# Mutational analysis of a nanobody against a Pseudohongiella HTH protein

The site on this helix-turn-helix (HTH) domain-containing protein from Pseudohongiella mixes nonpolar helical surface with acidic side chains and arginine-bearing loops. A binder must cover the nonpolar surface while supplying partners for the polar groups it removes from water.

Target sequence, possibly one domain of the protein: MDRTRTLSTNIEFARALARSHHDMAENIHERVCQMITAMAGHEVHGLRNSELADALNVSRPTITRDLASLQRIGIVEQIPGMQGRWRLGPKIIQISRAHAEGMARVKSAVAEIEQRFSRNPL

Starting nanobody (VHH): QVQLQESGGGLVQPGGSLRLSCAASGDFSRVSRVGWYRQAPGHQRELVAVKISEYFPVYTESVKGRFTISRDNARKMVYLQMNSLKPEDTAVYYCNAVIYSDDDDDDDAYDYWGQGTQVTVSS

In silico complex, binder last:
């Protein structure tokens, strides 16, 4: 088993983040947005606090506080039956559905207007 | 556990393109981070690209805009599209996957590596 307490790939990853001029620790708004993007696609197994801390190059206590706050408003959730595993929560899904439904109404309205004007008036 | 095998390396002229593939077997659904690393003779292994999710890729500066990492969970594949290749990109390229422990013990994570595939860029 290739197990380490500090993976060499984690060190290389942290170095790449620093070189990319990406500073998540100083801008909570960007950190939260990047947390959401990192969690996308992990609905089945989720992500651990330690993984999010590594990905965003911030401390685990910071991530733990962020997750607690975001859980309270429904942006993230712990996966039922999987303690310590986090995924995007119901608020994100609700916003995405409402946006998709709104855009569908926009497309329908445009198509109706185009249909009315595609024929001779009167 | 996951096993990784790379393919798609070869010889190419400067400015050319290659697509590296990494086929995974085993429990790919538990893989948190996928990545590509490279090592040229006489140099340390370096990160090329890693991806936590579709919307969270990280690249080393020298490959930004030229290389793209992607992951296909249904097919258990990781890819590296390499465009505008330069002689400096010559190396053995390794696929990497990381699984984080379910245990609350901090920092426990496991690396899985492929065997590597040679990429040679020369005129």
């Amino acid at each position: 088993m290739d197990r380490t307490r500090t993976l060499s790939t984690n060190i290389e990853f942290a170095r790449a983040l620093a070189r990319s001029h990406h500073d998540m620790a100083e801008n909570i708004h960007e950190r939260v947005c990047q947390m959401i993007t990192a969690m996308a696609g992990h609905e089945v197994h989720g992500l651990r606090n330690s993984e999010l801390a590594d990905a965003l190059n911030v401390s685990r206590p910071t991530i733990t506080r962020d997750l607690a706050s975001l859980q309270r408003i429904g942006i993230v959730e712990q996966i039922p039956g999987m303690q310590g595993r986090w995924r995007l929560g119901p608020k994100i899904i609700q916003i995405s559905r409402a946006h998709a439904e709104g855009m569908a109404r926009v497309k329908s309205a445009v198509a109706e207007i185009e249909q009315r004007f595609s024929r001779n008036p009167l | 556990q996951v096993q990784l095998q790379e393919s798609g390396g070869g010889l190419v002229q400067p400015g050319g393109s290659l697509r590296l593939s990494c086929a995974a077997s085993g429990d790919f659904s538990r893989v948190s981070r996928v990545g590509w690393y490279r090592q040229a003779p006489g140099h340390q292994r370096e990160l090329v690209a890693v991806k936590i999710s579709e919307y969270f890729p990280v690249y080393t500066e020298s490959v930004k805009g030229r290389f793209t990492i992607s992951r296909d969970n249904a097919r258990k594949m990781v890819y590296l599209q390499m465009n505008s290749l330069k002689p400096e990109d010559t190396a053995v390229y390794y696929c990497n996957a990381v699984i984080y422990s379910d245990d609350d013990d901090d920092d426990d994570a496991y690396d899985y590596w492929g065997q590597g595939t040679q990429v040679t860029v020369s005129s």

Numbering is sequential along each chain and follows no antibody scheme. All structures and changes in binding are computed predictions, not measurements.

In the starting model, the binder's CDR2 loop covers target F13, A38 and L56. CDR1 hydrogen bonds to target T9, N10 and E51, the framework meets target S8, T9 and E12, and CDR3 reaches target R3, R48 and R85.

## 1. D108Y

The CDR3 mutation D108Y is predicted to be beneficial relative to the starting design. The aspartate only grazes target R5, whereas the tyrosine lies against target R3 and R5. Binder A109 gains a backbone hydrogen bond with target T4, although binder I52 loses contact with target F13 and A55. An aromatic ring offers arginine a broad surface to rest on, which may explain the gain. D108Y is carried forward.

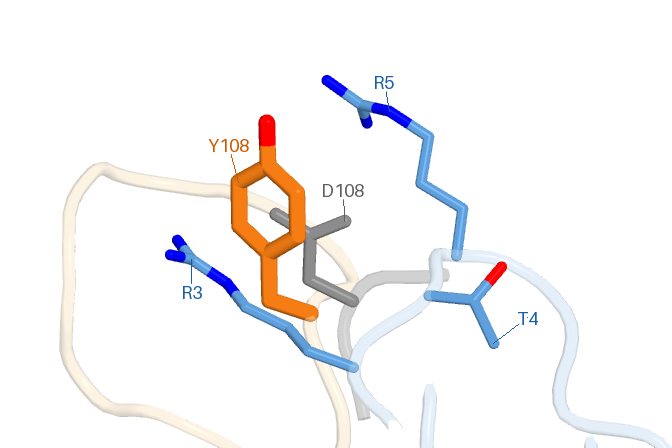
D108Y beside target R3, T4 and R5, with the old side chain gray, the new one orange and target residues blue. Dashes in these pictures mark polar contacts in a single prediction; some don't hold up in repeat predictions, and the text doesn't count them.

## 2. D111E

With D111E in CDR3, computed binding goes down sharply from the best design so far. The aspartate hydrogen bonds to target T9, fits against target L7 and pairs its backbone with that of target D2. The candidate cannot be placed reliably, so its contacts are unknown. Because glutamate keeps the charge, its extra length is the likely problem.

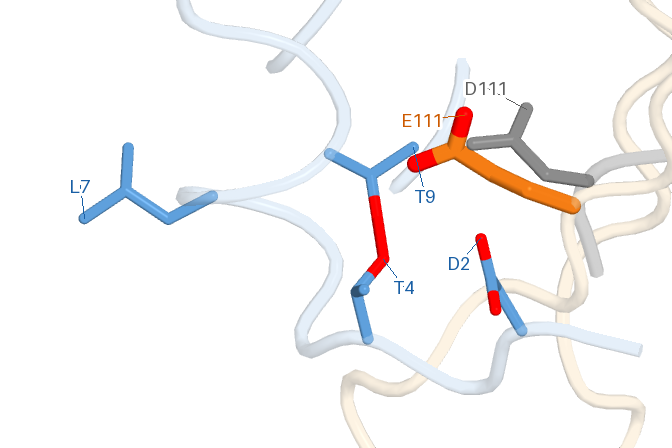
D111E with target D2, T4, L7 and T9.

## 3. F56Y, S101R and D111E

Combining F56Y in CDR2 with S101R and D111E in CDR3 is predicted to be strongly deleterious. Beforehand, binder F56 touches target L17, Q34, A38 and L56, and binder S101 makes a backbone hydrogen bond to target R48. No dependable complex emerges afterward. D111E alone could account for the loss, leaving the other mutations unresolved.

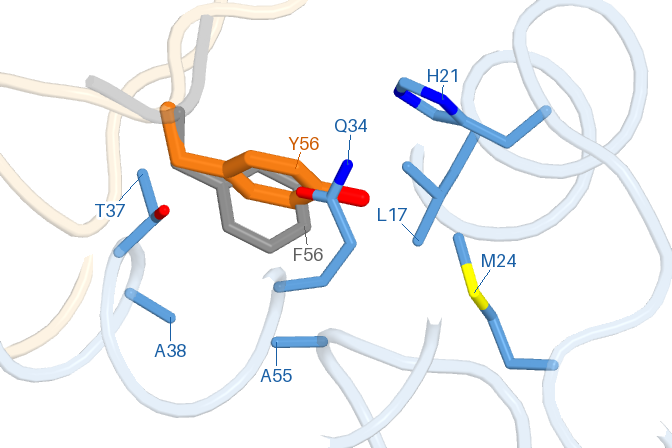
F56Y among target residues including L17, Q34, A38 and A55.

## 4. S53T

The modelled interface deteriorates greatly with S53T in CDR2. The serine sits against target A38 and hydrogen bonds to the backbone of target T37, while the threonine candidate has no well-defined binding mode. Threonine retains a hydroxyl, which suggests that its added methyl is poorly accommodated so near the target backbone.

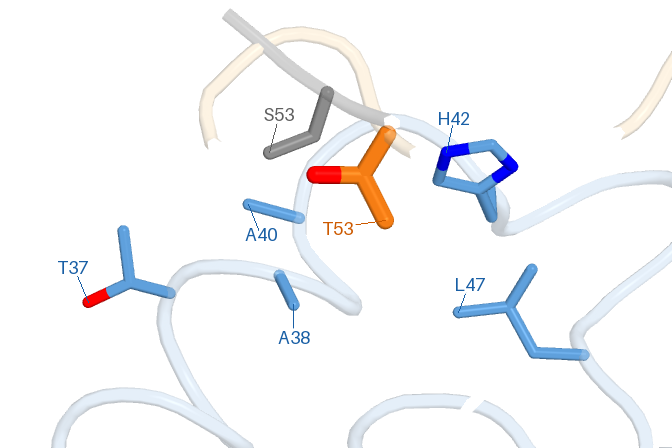
S53T near target T37, A38, A40 and H42.

## 5. S53Y, N96Q and Y100L

A candidate carrying S53Y in CDR2 with N96Q and Y100L in CDR3 is expected to be a much weaker binder. Its position on the target is uncertain. Binder N96 originally just brushes target T9, but Y100 hydrogen bonds to target N10 and D54, which a leucine side chain cannot do. Tyrosine may also crowd the space that S53 occupies beside target T37. The effects cannot be separated.

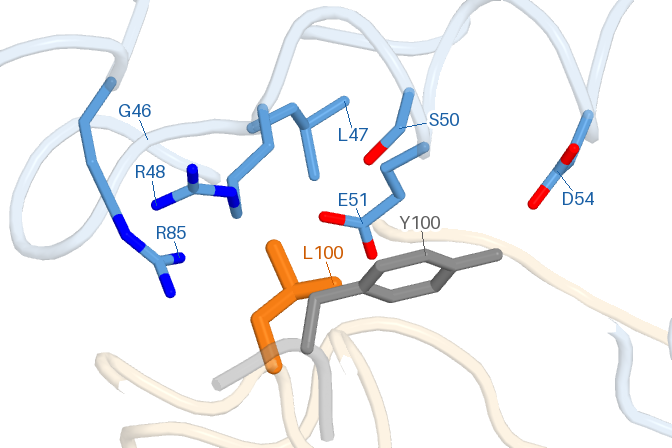
Y100L, overlaid on the earlier design's pose, with target R48, E51, D54 and R85.

## 6. R33V

Computed binding falls steeply when CDR1 carries R33V. The arginine hydrogen bonds to target T9 and N10 and lies against target F13, and without it the model settles on no clear arrangement. Short, nonpolar valine cannot form those side-chain bonds and probably lacks the reach to cover the same surface.

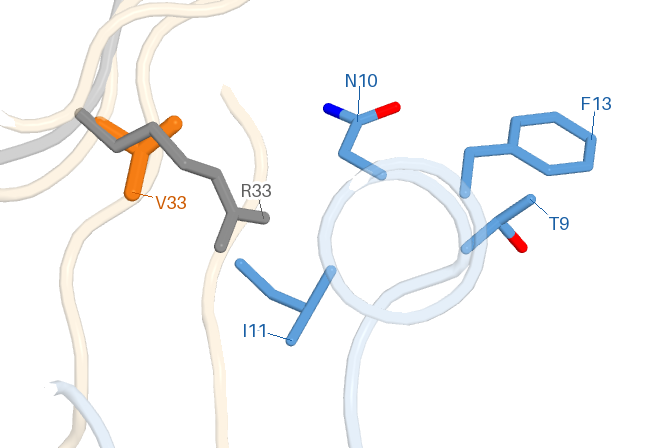
R33V with target T9, N10, I11 and F13.

## 7. Y100H, D111Y and Y112S

Together, the CDR3 mutations Y100H, D111Y and Y112S are predicted to be highly deleterious. In the best design so far, Y100 bonds to target N10 and D54, D111 bonds to target T9, and Y112 touches target M1. The candidate yields no trustworthy geometry. Shorter reach at position 100, bulk at 111 or lost surface at 112 could each contribute.

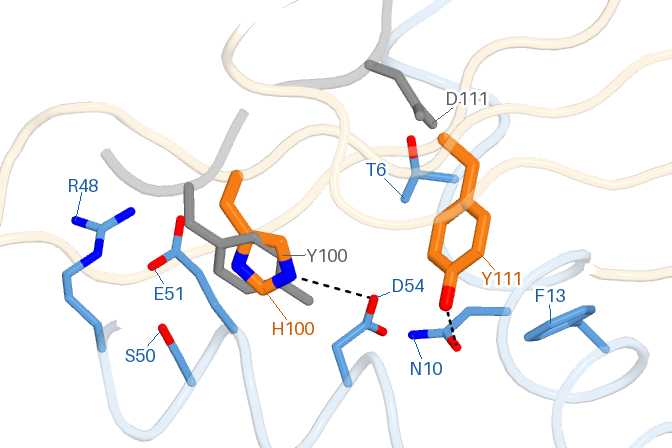
Y100H and D111Y with target residues including T6, N10, E51 and D54.

## 8. F56Y, P57L and S101R

With F56Y and P57L in CDR2 and S101R in CDR3, computed binding goes up sharply. Y56 keeps the ring's contacts with target Q34, A38 and L56, trades target L17 for A55, and hydrogen bonds to the A55 backbone. Neither residue at binder position 57 contacts the target steadily, and R101 retains the backbone bond to target R48. Elsewhere, binder I52 regains target A55, while binder V58 loses target A16.

A hydroxyl finding a backbone partner beside a nonpolar patch is a plausible cause, but no mutation is isolated. The result also supports D111E as the liability in candidate 3. All three mutations join D108Y in the best design so far.

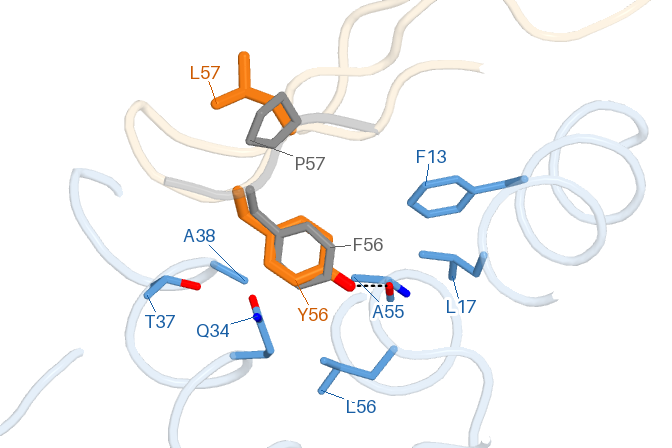
F56Y and P57L with target residues including Q34, A38, A55 and L56.

## 9. S29G

S29G in CDR1 is predicted to be neutral. Serine and glycine both make only glancing contact with target H45, so the hydroxyl appears to contribute little. Binder D103 loses its backbone hydrogen bond to target R48 without evident cost. The mutation is not retained.

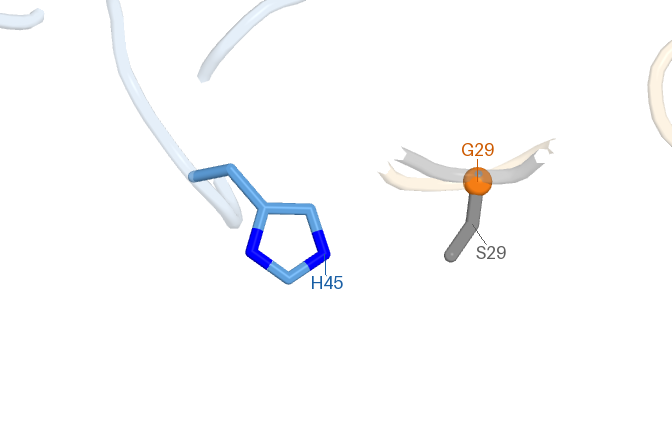
S29G beside target H45.

## 10. D103E

Computed binding is essentially unchanged by D103E in CDR3. The aspartate's backbone hydrogen bond to target R48 disappears, as does that of binder R101, and glutamate finds no lasting partner. These bonds seem dispensable, and the same lengthening that is costly at position 111 is tolerated here. D103 stays.

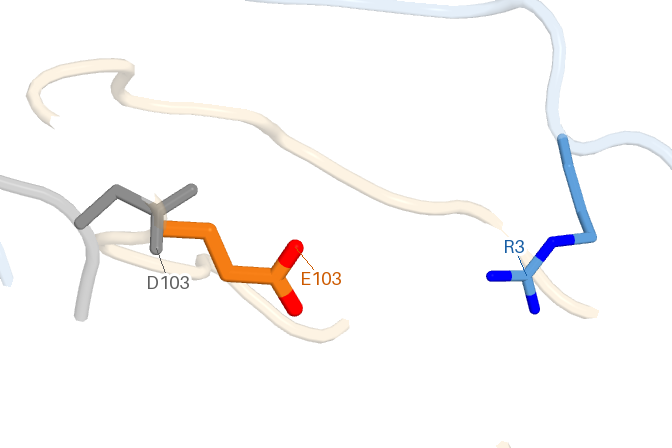
D103E with target R3.

## 11. I52F

The CDR2 mutation I52F is expected to give a weaker binder. Phenylalanine preserves contact with target F13 and A55 and the backbone bond to target H42, but loses target A38. Binder Y56 gains target T37, while binder R33, V58 and D103 lose their contacts with target F13, L17 and R48, respectively. The larger, flat ring probably disturbs its neighbours, and isoleucine is kept.

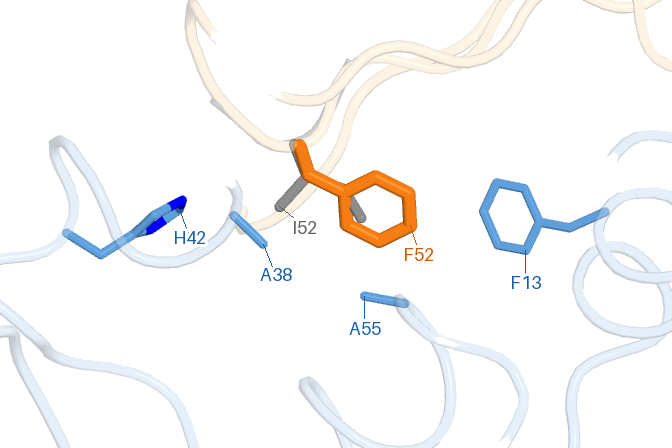
I52F among target F13, A38, H42 and A55.

## 12. R33V

Introduced into the updated best design so far, R33V is again predicted to be severely deleterious. It removes the arginine that engages target T9, N10 and F13, and no reliable placement results. The mutations adopted in candidate 8 apparently cannot compensate.

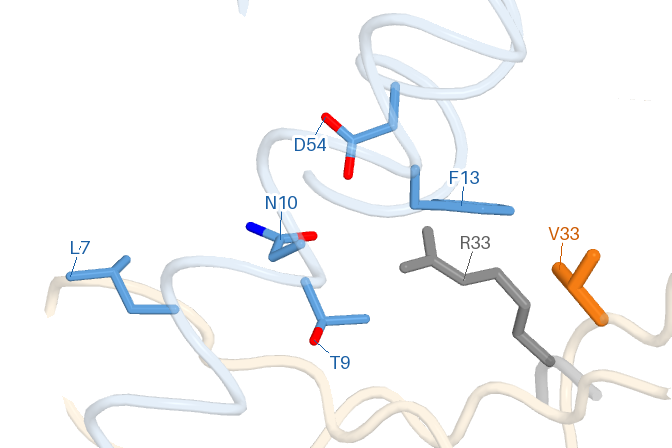
R33V with target L7, T9, N10, F13 and D54.

## 13. D102Q

D102Q in CDR3 leaves predicted binding about level. The salt bridge to target R85 gives way to a marginal contact with target R48, and binder R101 and D103 lose their backbone bonds to that same R48. Gains further along the loop may offset this: binder D106 forms a salt bridge with target R5, Y108 meets target T4, and D111 pairs backbones with target D2. The mutation is not adopted.

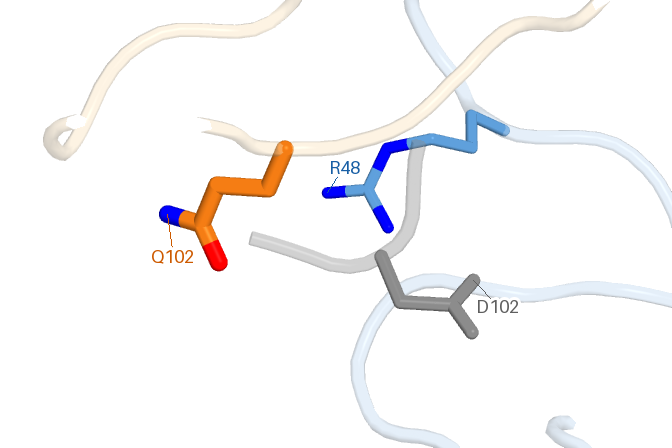
D102Q near target R48, with the earlier binder overlaid on the new pose.

## 14. S32A, Y55W and Y100G

When S32A in CDR1, Y55W in CDR2 and Y100G in CDR3 are combined, the modelled interface deteriorates markedly. A32 touches target E51 but lacks serine's hydrogen bond to it. W55 covers target T37 and A40, as tyrosine does. G100 makes only a backbone bond to target E51, giving up tyrosine's packing against target R48, S50 and E51 and its bonds to target D54 and R85.

Binder R33 exchanges its bond to target N10 for a salt bridge with target D54, and binder Y37 and D103 lose target E12 and R48, respectively. Removing the Y100 ring is a likely contributor, though it is not tested alone.

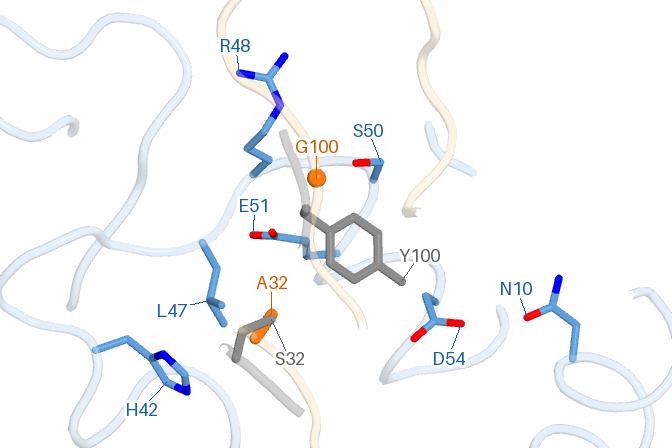
Y100G and S32A with target residues including N10, R48, E51 and D54.

## 15. S29A, S53F and D107H

S29A in CDR1, S53F in CDR2 and D107H in CDR3 together are expected to make a far weaker binder. No convincing complex is obtained. Binder S29 originally only skims target H45, as D107 does target S50 and R60. Suspicion therefore falls on S53F, which adds bulk and removes the hydroxyl beside target T37, although the combination cannot establish this.

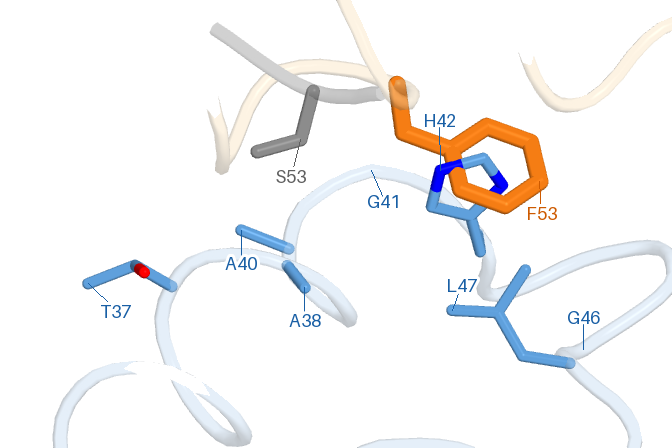
S53F, overlaid on the earlier design's pose, with target T37, A38, A40 and H42.

## Final design and interface requirements

Candidate 8, carrying F56Y, P57L, S101R and D108Y, is the best overall. It is predicted to bind far better than the starting nanobody, with moderate confidence in the modelled interface.

Final sequence: QVQLQESGGGLVQPGGSLRLSCAASGDFSRVSRVGWYRQAPGHQRELVAVKISEYYLVYTESVKGRFTISRDNARKMVYLQMNSLKPEDTAVYYCNAVIYRDDDDDDYAYDYWGQGTQVTVSS

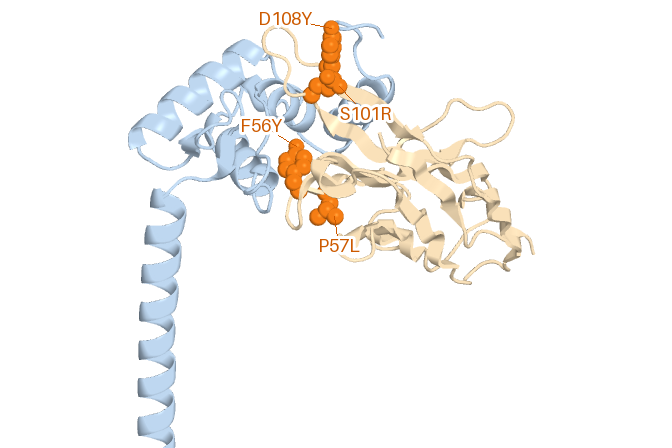
The whole final complex, with the target pale blue, the binder pale orange and side chains that differ from the start as orange spheres.

The predictions favor a closely fitted nonpolar centre, with binder V50, I52 and V58 around target F13 and a tyrosine at 56 reaching the backbone of target A55. The support for Y56 is shared with L57 and R101. Tyrosine is also preferred to aspartate at 108, although its contacts are not consistent across the models.

Around that centre, they favor precisely sized polar side chains: arginine at 33 for target T9 and N10, serine at 53 for the backbone of target T37, and aspartate at 111 for target T9. Tyrosine at 100, facing target E51 and D54, also appears important, though it is changed only in combinations. Binder positions 29, 102 and 103 tolerate the single mutations tried without predicted gain. The changes to avoid are added bulk at 52, 53 or 111, a short nonpolar residue at 33 and, probably, loss of the tyrosine at 100.